The target was a DUF35 domain-containing protein from Actinomycetaceae.

Target sequence: MAPCAGEVVSVDEVAVFRPHPDKPEPSYVWTGFRIVDGVMTATVVGGYDATEYPDGYVNAVDVTVGETLELPHAGRATLLDVMPASAPGAHGTVTFCWEPSPELLSTPSA

Starting antibody Fv, with heavy (HC) and light (LC) chains each numbered sequentially: VH: EVQLVESGGGLIQPGGSLRLSCAASGLPISELDLSWVRQAPGKGLEWVSVLSKQGSTKYAGSVKGRFTISRDNSKNTLYLQMNSLRAEDTAVYYCARDPDGLYLDVWGQGTTVTVSS VL: DIQMTQSPSSLSASVGDRVTITCRASQSVATLLNWYQQKPGKAPKLLIYAADFLESGVPSRFSGSGSGTDFTLTISSLQPEDFATYYCQQSIFGWRMTFGPGTKVDIK

Modelled complex:
Amino acid sequence: MAPCAGEVVSVDEVAVFRPHPDKPEPSYVWTGFRIVDGVMTATVVGGYDATEYPDGYVNAVDVTVGETLELPHAGRATLLDVMPASAPGAHGTVTFCWEPSPELLSTPSA
Amino acid sequence: EVQLVESGGGLIQPGGSLRLSCAASGLPISELDLSWVRQAPGKGLEWVSVLSKQGSTKYAGSVKGRFTISRDNSKNTLYLQMNSLRAEDTAVYYCARDPDGLYLDVWGQGTTVTVSS
Amino acid sequence: DIQMTQSPSSLSASVGDRVTITCRASQSVATLLNWYQQKPGKAPKLLIYAADFLESGVPSRFSGSGSGTDFTLTISSLQPEDFATYYCQQSIFGWRMTFGPGTKVDIK
């Protein structure tokens, strides 16, 4: 098992992951936490407004444990674990390795 | 418990200006993401503008350049300055909390703006 | 922008009926779809968030389901206080909300 080269992050279902400390975007939601036939999967949606980065949005992309998702202009997320809700009405949790790109904190090029 | 109360609506002629207020209680307004949502008579809901707790603003295309969202933290109040009003701006205007833009869980009771000659 | 449709536009039902309202998005919104109830002269009220989570204080006869583009709000046994208009709303972009046109539920 390779160690995370970045930061290990855990988020609850429908909680917003906002990797920039001072801006509301990019923002991502991890949802659809499920384990089907032993395969742990979550869905990622979000990113940047189209006026900032036209290609900076991921529209409901499924990720399985062990896969790395490239988030345009922001970084990479490698899914490490999916814990579906433990009780009715509770929220599940995902854990991923977050590797921010240098571009995340920079001003977009003109 | 967060509560929101709108005021400042009224009758105005086209081209006029009006400022709506939304008084928040229960939390400092600087901790809230707040949107304006409007509903024309007999019509559905239309998002208008948001002010995030970080201070970022966004506007619907139909109001951009005419409306300005702002807040005064010392008065715990959100504002919507509406300029160059048009007949199609006639609506009930709601203030609503929209945590990170995910859902609108707290709504005010609305204030009515009527734009007519 | 994501276009939202609802079906039916209106319906009449009796107290005790099972009522189903559908919502469709022009592209996938994952599970980021909310449902609101609005009674005449009142502000909308959040019922369901993120497709199937029931907001606190909402009766358990309300439920939501769906993902992607197709979503359903169900009232398992319609009560007199449920006569209202119901709106779906996508939040996939966070700050660029779109609402469905509404479904009016009337007593038969």
């Amino acid at each position: 098992m390779a160690p995370c080269a970045g930061e290990v992050v855990s988020v609850d279902e429908v909680a917003v992951f906002r990797p920039h400390p001072d801006k509301p975007e990019p923002s991502y939601v991890w949802t659809g936490f499920r384990i089907v036939d032993g395969v742990m999967t979550a869905t990622v949606v979000g990113g940047y407004d189209a006026t900032e980065y036209p290609d900076g949005y991921v529209n409901a992309v499924d990720v399985t444990v062990g896969e790395t998702l490239e988030l345009p202009h922001a970084g990479r997320a490698t899914l490490l674990d999916v814990m579906p809700a433990s009780a009715p009405g509770a929220h599940g949790t995902v854990t991923f390795c977050w590797e921010p790109s240098p571009e995340l904190l920079s001003t977009p090029s003109a | 418990e967060v509560q929101l109360v709108e005021s400042g609506g009224g009758l105005i002629q086209p081209g006029g200006s009006l400022r709506l207020s939304c008084a928040a209680s229960g939390l400092p307004i600087s901790e809230l993401d707040l949107s304006w949502v409007r509903q024309a008579p007999g019509k559905g809901l239309e998002w208008v503008s948001v002010l995030s707790k970080q201070g970022s603003t966004k506007y619907a295309g139909s109001v951009k350049g005419r409306f300005t969202i702002s807040r005064d933290n010392s008065k715990n109040t959100l504002y919507l300055q509406m300029n160059s009003l048009r007949a199609e701006d006639t609506a009930v205007y709601y203030c609503a909390r929209d945590p990170d833009g995910l859902y609108l869980d707290v709504w005010g009771q609305g204030t009515t703006v009527t734009v007519s000659s | 922008d994501i276009q939202m449709t609802q079906s039916p536009s209106s319906l009449s039902a009796s107290v005790g009926d099972r009522v189903t309202i559908t919502c469709r998005a022009s592209q996938s919104v994952a599970t980021l779809l909310n449902w609101y109830q609005q009674k005449p002269g009142k502000a909308p009220k959040l019922l369901i968030y993120a497709a199937d989570f029931l907001e606190s204080g909402v009766p358990s006869r309300f439920s939501g389901s769906g993902s992607g583009t197709d979503f359903t709000l169900t009232i398992s046994s319609l009560q007199p206080e449920d006569f209202a208009t119901y709106y779906c709303q996508q939040s996939i972009f966070g700050w660029r909300m779109t609402f469905g046109p509404g479904t009016k539920v009337d007593i038969k």

All structures and binding outcomes here were computed predictions, not measurements.

The first step swapped LC Ala30 to Tyr and LC Phe53 to Arg, giving a far weaker predicted hit than the starting baseline. Ala30 had grazed target Thr31 and Ala60, while Phe53 had rested against target Glu13 and His91. The variant could not be placed reliably on the target, so no new contacts explained the drop.

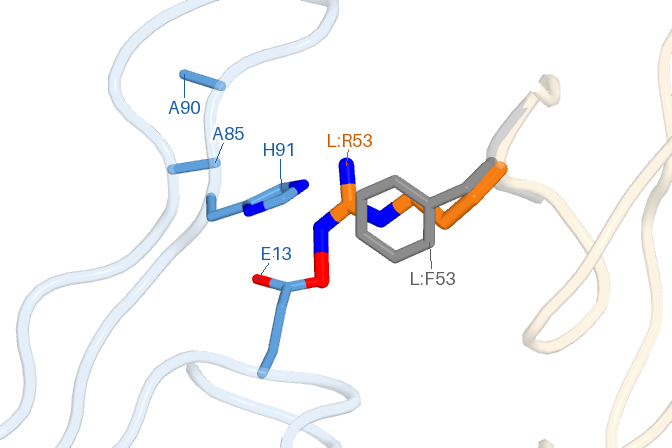
LC Phe53 to Arg near target Glu13 and His91, with the old side chain gray, the new one orange and target residues blue. In every panel, a dashed line is a polar contact in that particular model; the description keeps to bonds found in a majority of the models.

With LC Ser28 to Glu and LC Arg96 to Lys, the binder was predicted to grip about the same. Glu28 moved into closer contact with target Asn59 and Ala60 and made a backbone hydrogen bond to Tyr57. Lys96 preserved the salt bridge to target Asp49, but HC Lys58 lost its own to that residue. Neither swap was kept.

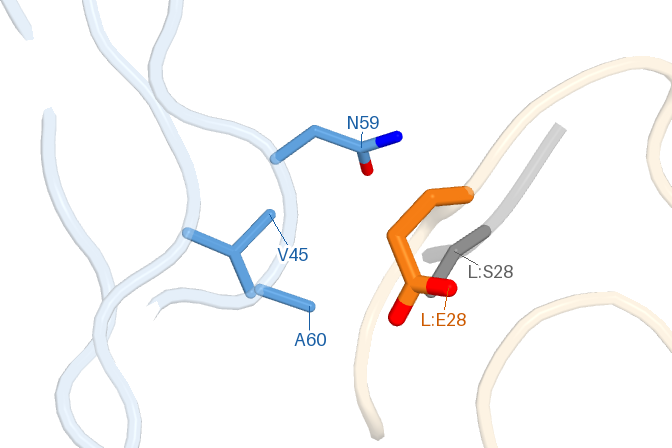
LC Ser28 to Glu near target Asn59 and Ala60, with the old binder overlaid on the new pose.

Carrying LC Phe93 to Leu and LC Trp95 to Phe, the design was expected to bind more strongly, and it became the baseline. In CDR-L3, Phe93 had leaned on target Tyr57, while Trp95 had hardly reached the target. Now Leu93 settled against target Tyr28, Val29 and Gly46 and made a backbone hydrogen bond to Tyr57, and Phe95 covered target Ala50 and Tyr57. Between them, LC Gly94 bonded backbone to backbone with target Ala50. The smaller side chains apparently seated the loop better, outweighing the loss of LC Arg96's salt bridge.

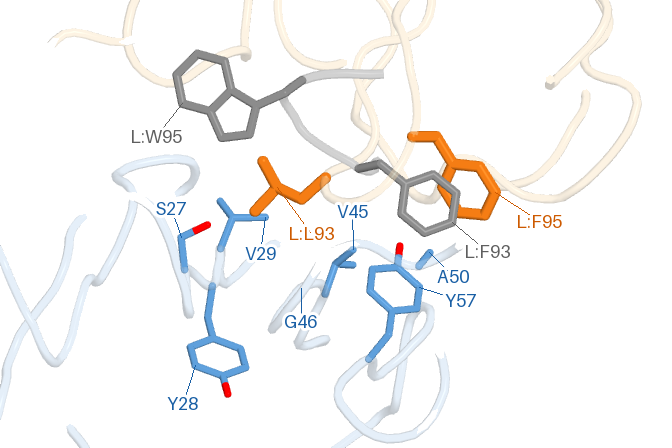
LC Phe93 to Leu and Trp95 to Phe among target Tyr28, Val29, Gly46, Ala50 and Tyr57.

Our model estimated that LC Phe53 to Arg with LC Gly94 to Tyr diminished binding. Arg53 formed a salt bridge with target Glu13, but Tyr94 made little contact and gave up the backbone bond to target Ala50, which LC Phe95 also left. The disturbance to CDR-L3 may have cost more than the charge pair returned.

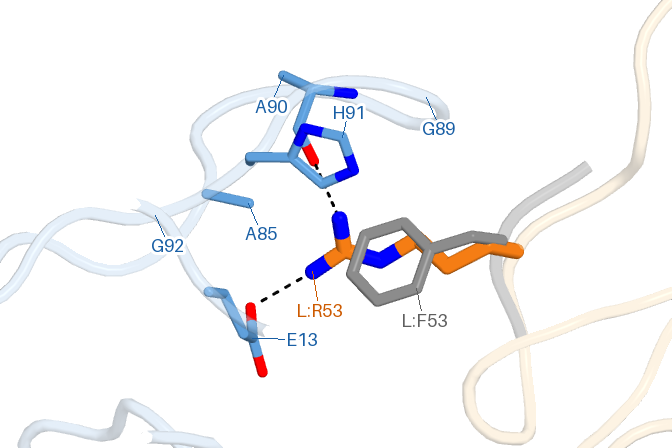
LC Phe53 to Arg beside target Glu13, Ala90 and His91.

Swapping HC Asp100 to Ser and LC Thr31 to Pro produced a weaker predicted hit. Ser100 replaced the salt bridge to target Arg18 with a backbone hydrogen bond, though HC Asp33 picked up a bridge there. Proline, lacking a hydroxyl, only touched target Thr31 where threonine had hydrogen-bonded. CDR-L3 also lost backbone bonds, and either swap could have been responsible.

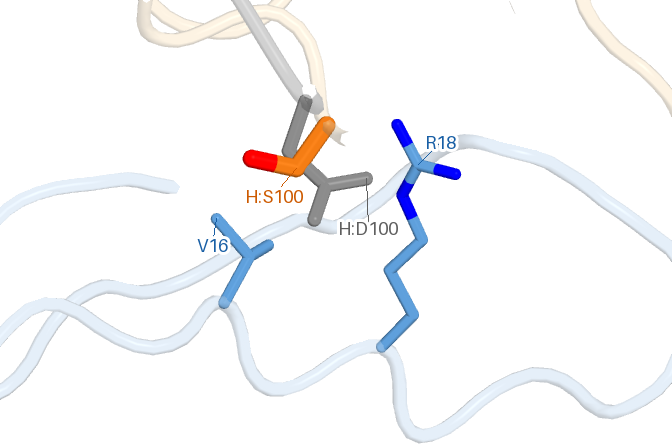
HC Asp100 to Ser beside target Val16 and Arg18.

With LC Leu32 to Phe and LC Gly94 to Gln, the modelled grip was worse. Phe32 extended its reach from target Val29 to Thr31 and Val45, and Gln94 bonded to target Ser27 instead of Ala50. However, LC Leu93 came off target Tyr28 and Val29, suggesting that the added bulk displaced useful packing.

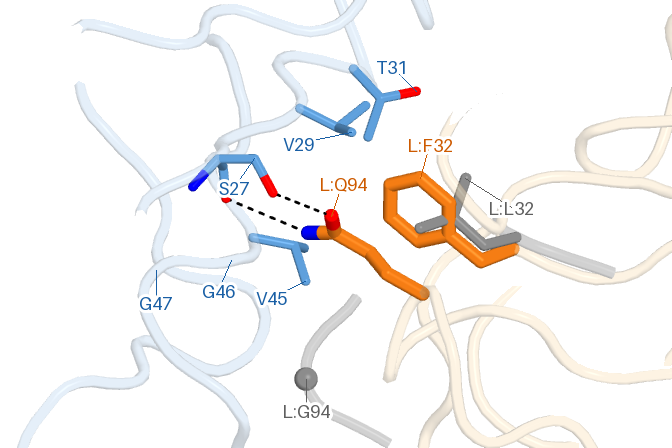
LC Leu32 to Phe and Gly94 to Gln near target Ser27, Val29 and Val45, with the old binder overlaid on the new pose.

Carrying LC Leu32 to Met and LC Leu93 to Val, the design was expected to bind much like the baseline, which stayed. Met32 still met target Val29. Val93 exchanged target Tyr28 for Ser27 but held Val29, Gly46 and the backbone bond to Tyr57. Both positions seemed to tolerate another nonaromatic, hydrophobic side chain.

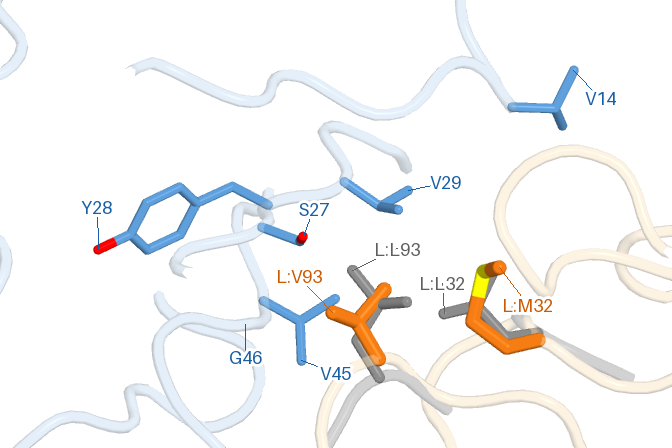
LC Leu32 to Met and Leu93 to Val near target Ser27, Tyr28, Val29 and Gly46.

Our model estimated that LC Ala50 to Ile with LC Gly94 to Arg left binding about unchanged, and neither was adopted. Ile50 touched target Val14, as alanine had. Arg94 lost the bond to target Ala50 and approached the like charge of Arg18, but hydrogen-bonded to Ser27 and lay against Tyr57. Gains and losses may have cancelled.

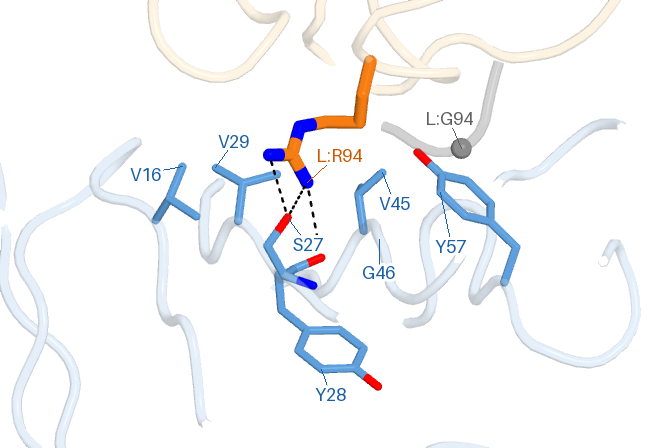
LC Gly94 to Arg near target Ser27 and Tyr57, with the old binder overlaid on the new pose.

The binder with LC Thr31 to Asn and LC Leu93 to Tyr was a weaker predicted hit. Asn31 maintained the hydrogen bond to target Thr31. Tyr93 bonded to target Glu25 but abandoned Tyr28 and Val29, so its ring probably suited that nonpolar patch less well than leucine did.

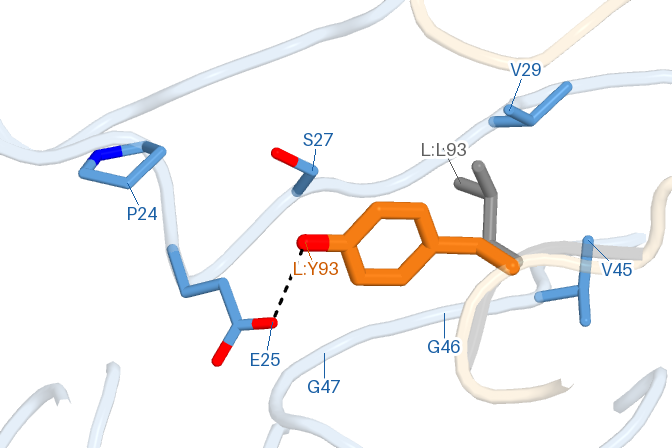
LC Leu93 to Tyr among target Glu25, Ser27, Val29 and Gly46.

With HC Leu102 to Lys and LC Phe95 to Ile, the computed grip was far worse. Lys102 still met target Val16, but brought a charge toward a hydrophobic residue. Ile95 held target Tyr57 and lost Ala50, and LC Gly94's backbone bond went too. Both changes were plausible causes, and this step did not separate them.

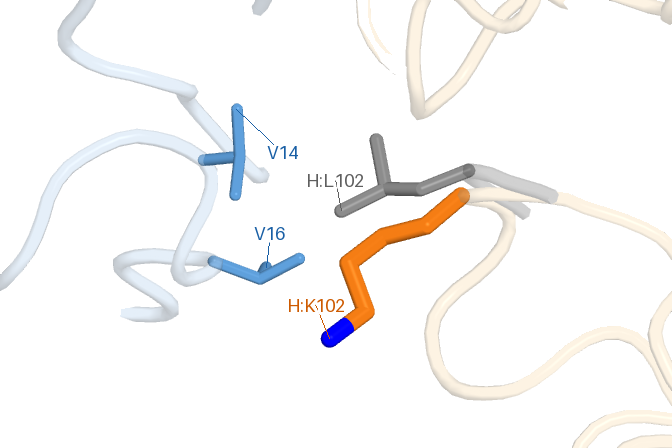
HC Leu102 to Lys beside target Val14 and Val16.

Carrying HC Asp100 to Ser and LC Phe53 to Tyr, the design was expected to bind more weakly than the baseline. Tyr53's hydroxyl added a hydrogen bond to target Glu13. Ser100 made a backbone bond to target Arg18 but lost both the salt bridge and the contact with Val16. Serine had now featured in two setbacks, hinting that the acid mattered.

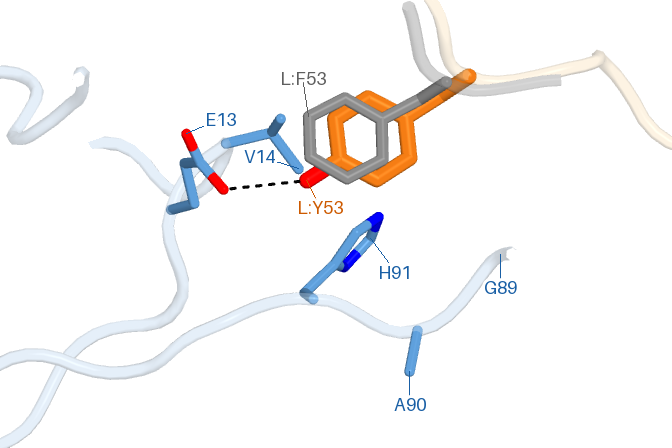
LC Phe53 to Tyr beside target Glu13, Val14 and His91.

Our model estimated that HC Ser56 to Ile with LC Leu93 to Trp reduced binding. Ile56 simply kept serine's contact with target Pro24. Trp93 retained target Val29 but shifted from Tyr28 and Gly46 to Val16 and Ser27, again suggesting that a large ring fitted this spot poorly.

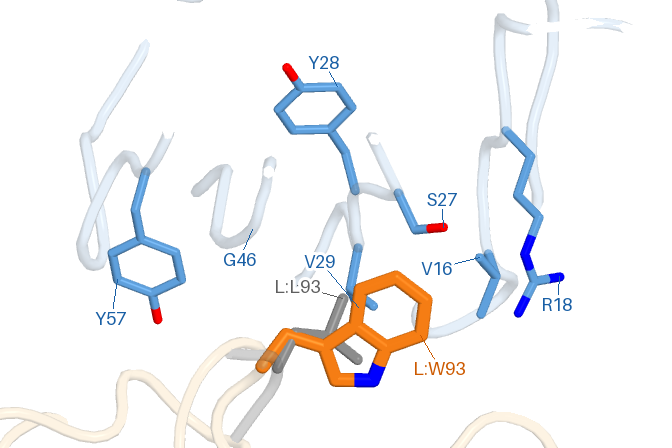
LC Leu93 to Trp among target Val16, Ser27, Tyr28, Val29 and Gly46.

Swapping HC Lys58 to His and LC Phe53 to Tyr gave a weaker predicted hit. Histidine, shorter and mostly neutral, touched target Pro24 instead of pairing with Asp49. The binder shifted, HC Asp100 lost its salt bridge to target Arg18, and Tyr53 kept only target His91. Lysine's charge may have helped hold the binder's orientation.

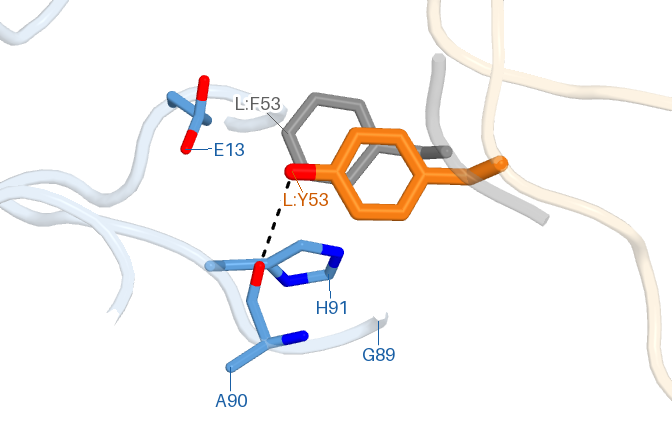
LC Phe53 to Tyr near target Glu13, Ala90 and His91.

With LC Phe53 to Tyr and LC Ile92 to Thr, the binder was predicted to grip better, and both swaps entered the baseline. Tyr53 hydrogen-bonded to target Glu13 and lay against Gly89 as well as His91. Thr92 kept isoleucine's contact with target Val45, while LC Leu32 regained Val45 and LC Leu93 added target Val16 and Ser27. The smaller threonine perhaps let its neighbours settle closer. Tyr53 had also appeared in two weaker variants, so its partner swap evidently mattered.

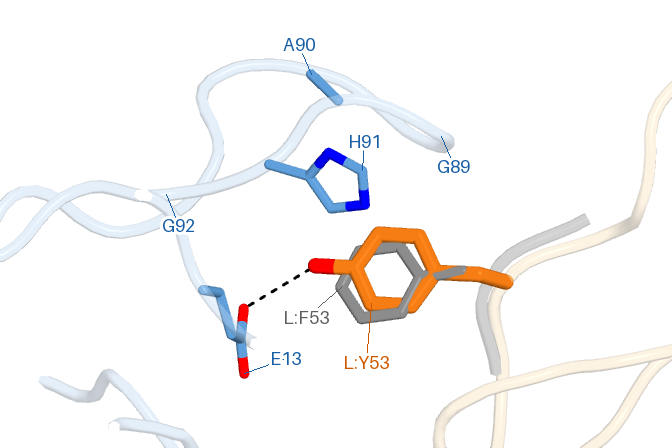
LC Phe53 to Tyr beside target Glu13, Gly89 and His91.

Carrying HC Ser56 to Thr and LC Ala30 to Val, the design was expected to be a weaker binder. Thr56 stayed on target Pro24. Val30 pressed against target Thr31, Thr43, Val45 and Ala60, which alanine had only brushed, but LC Leu32 lost target Val45. Crowding within CDR-L1 was a possible cause.

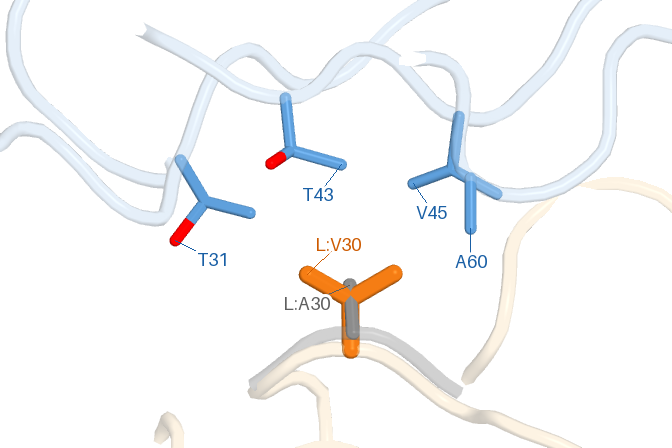
LC Ala30 to Val among target Thr31, Thr43, Val45 and Ala60.

Our model estimated that LC Gly94 to Tyr with LC Phe95 to Tyr diminished binding. Tyr94 took over Phe95's contacts with target Ala50 and Tyr57 but lacked glycine's backbone bond, and Tyr95 was left skimming Tyr57. The rings seemed to compete for one surface. HC Lys64 also lost its salt bridge to target Glu52.

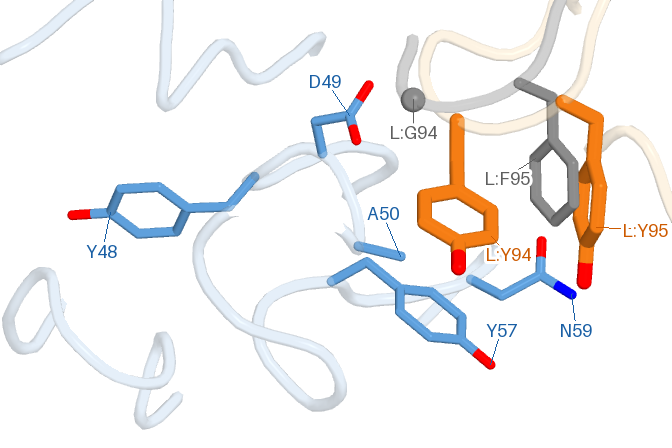
LC Gly94 to Tyr and Phe95 to Tyr near target Asp49, Ala50 and Tyr57.

The best design carried LC Phe53 to Tyr, Ile92 to Thr, Phe93 to Leu and Trp95 to Phe. It was predicted to bind far better than the start, with a confidently modelled interface.

Final sequence: VH: EVQLVESGGGLIQPGGSLRLSCAASGLPISELDLSWVRQAPGKGLEWVSVLSKQGSTKYAGSVKGRFTISRDNSKNTLYLQMNSLRAEDTAVYYCARDPDGLYLDVWGQGTTVTVSS VL: DIQMTQSPSSLSASVGDRVTITCRASQSVATLLNWYQQKPGKAPKLLIYAADYLESGVPSRFSGSGSGTDFTLTISSLQPEDFATYYCQQSTLGFRMTFGPGTKVDIK

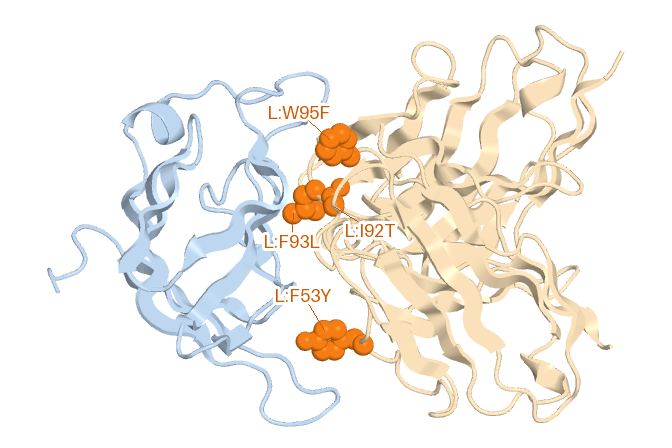
The whole final complex, with the target pale blue, the binder pale orange and side chains changed from the start as orange spheres.

Because swaps came in pairs, preferences at single positions remained inferences. The predictions favored a compact CDR-L3: LC Thr92 on target Val45, leucine or valine at LC 93 on target Val29, LC Gly94 bonded to the backbone of target Ala50, and LC Phe95 across target Ala50 and Tyr57. Around it, they favored a small LC 30, a hydrogen-bonding LC Thr31, leucine or methionine at LC 32 and, together with Thr92, LC Tyr53 reaching target Glu13 and His91. On HC, they favored keeping Asp100 opposite target Arg18, Lys58 opposite target Glu25 and Asp49, and hydrophobic Leu102 on target Val16. They disfavored designs with aromatic rings at LC 93, arginine at LC 53, a charge at HC 102 or loss of those HC salt bridges, and no design that replaced LC Gly94 did better than break even.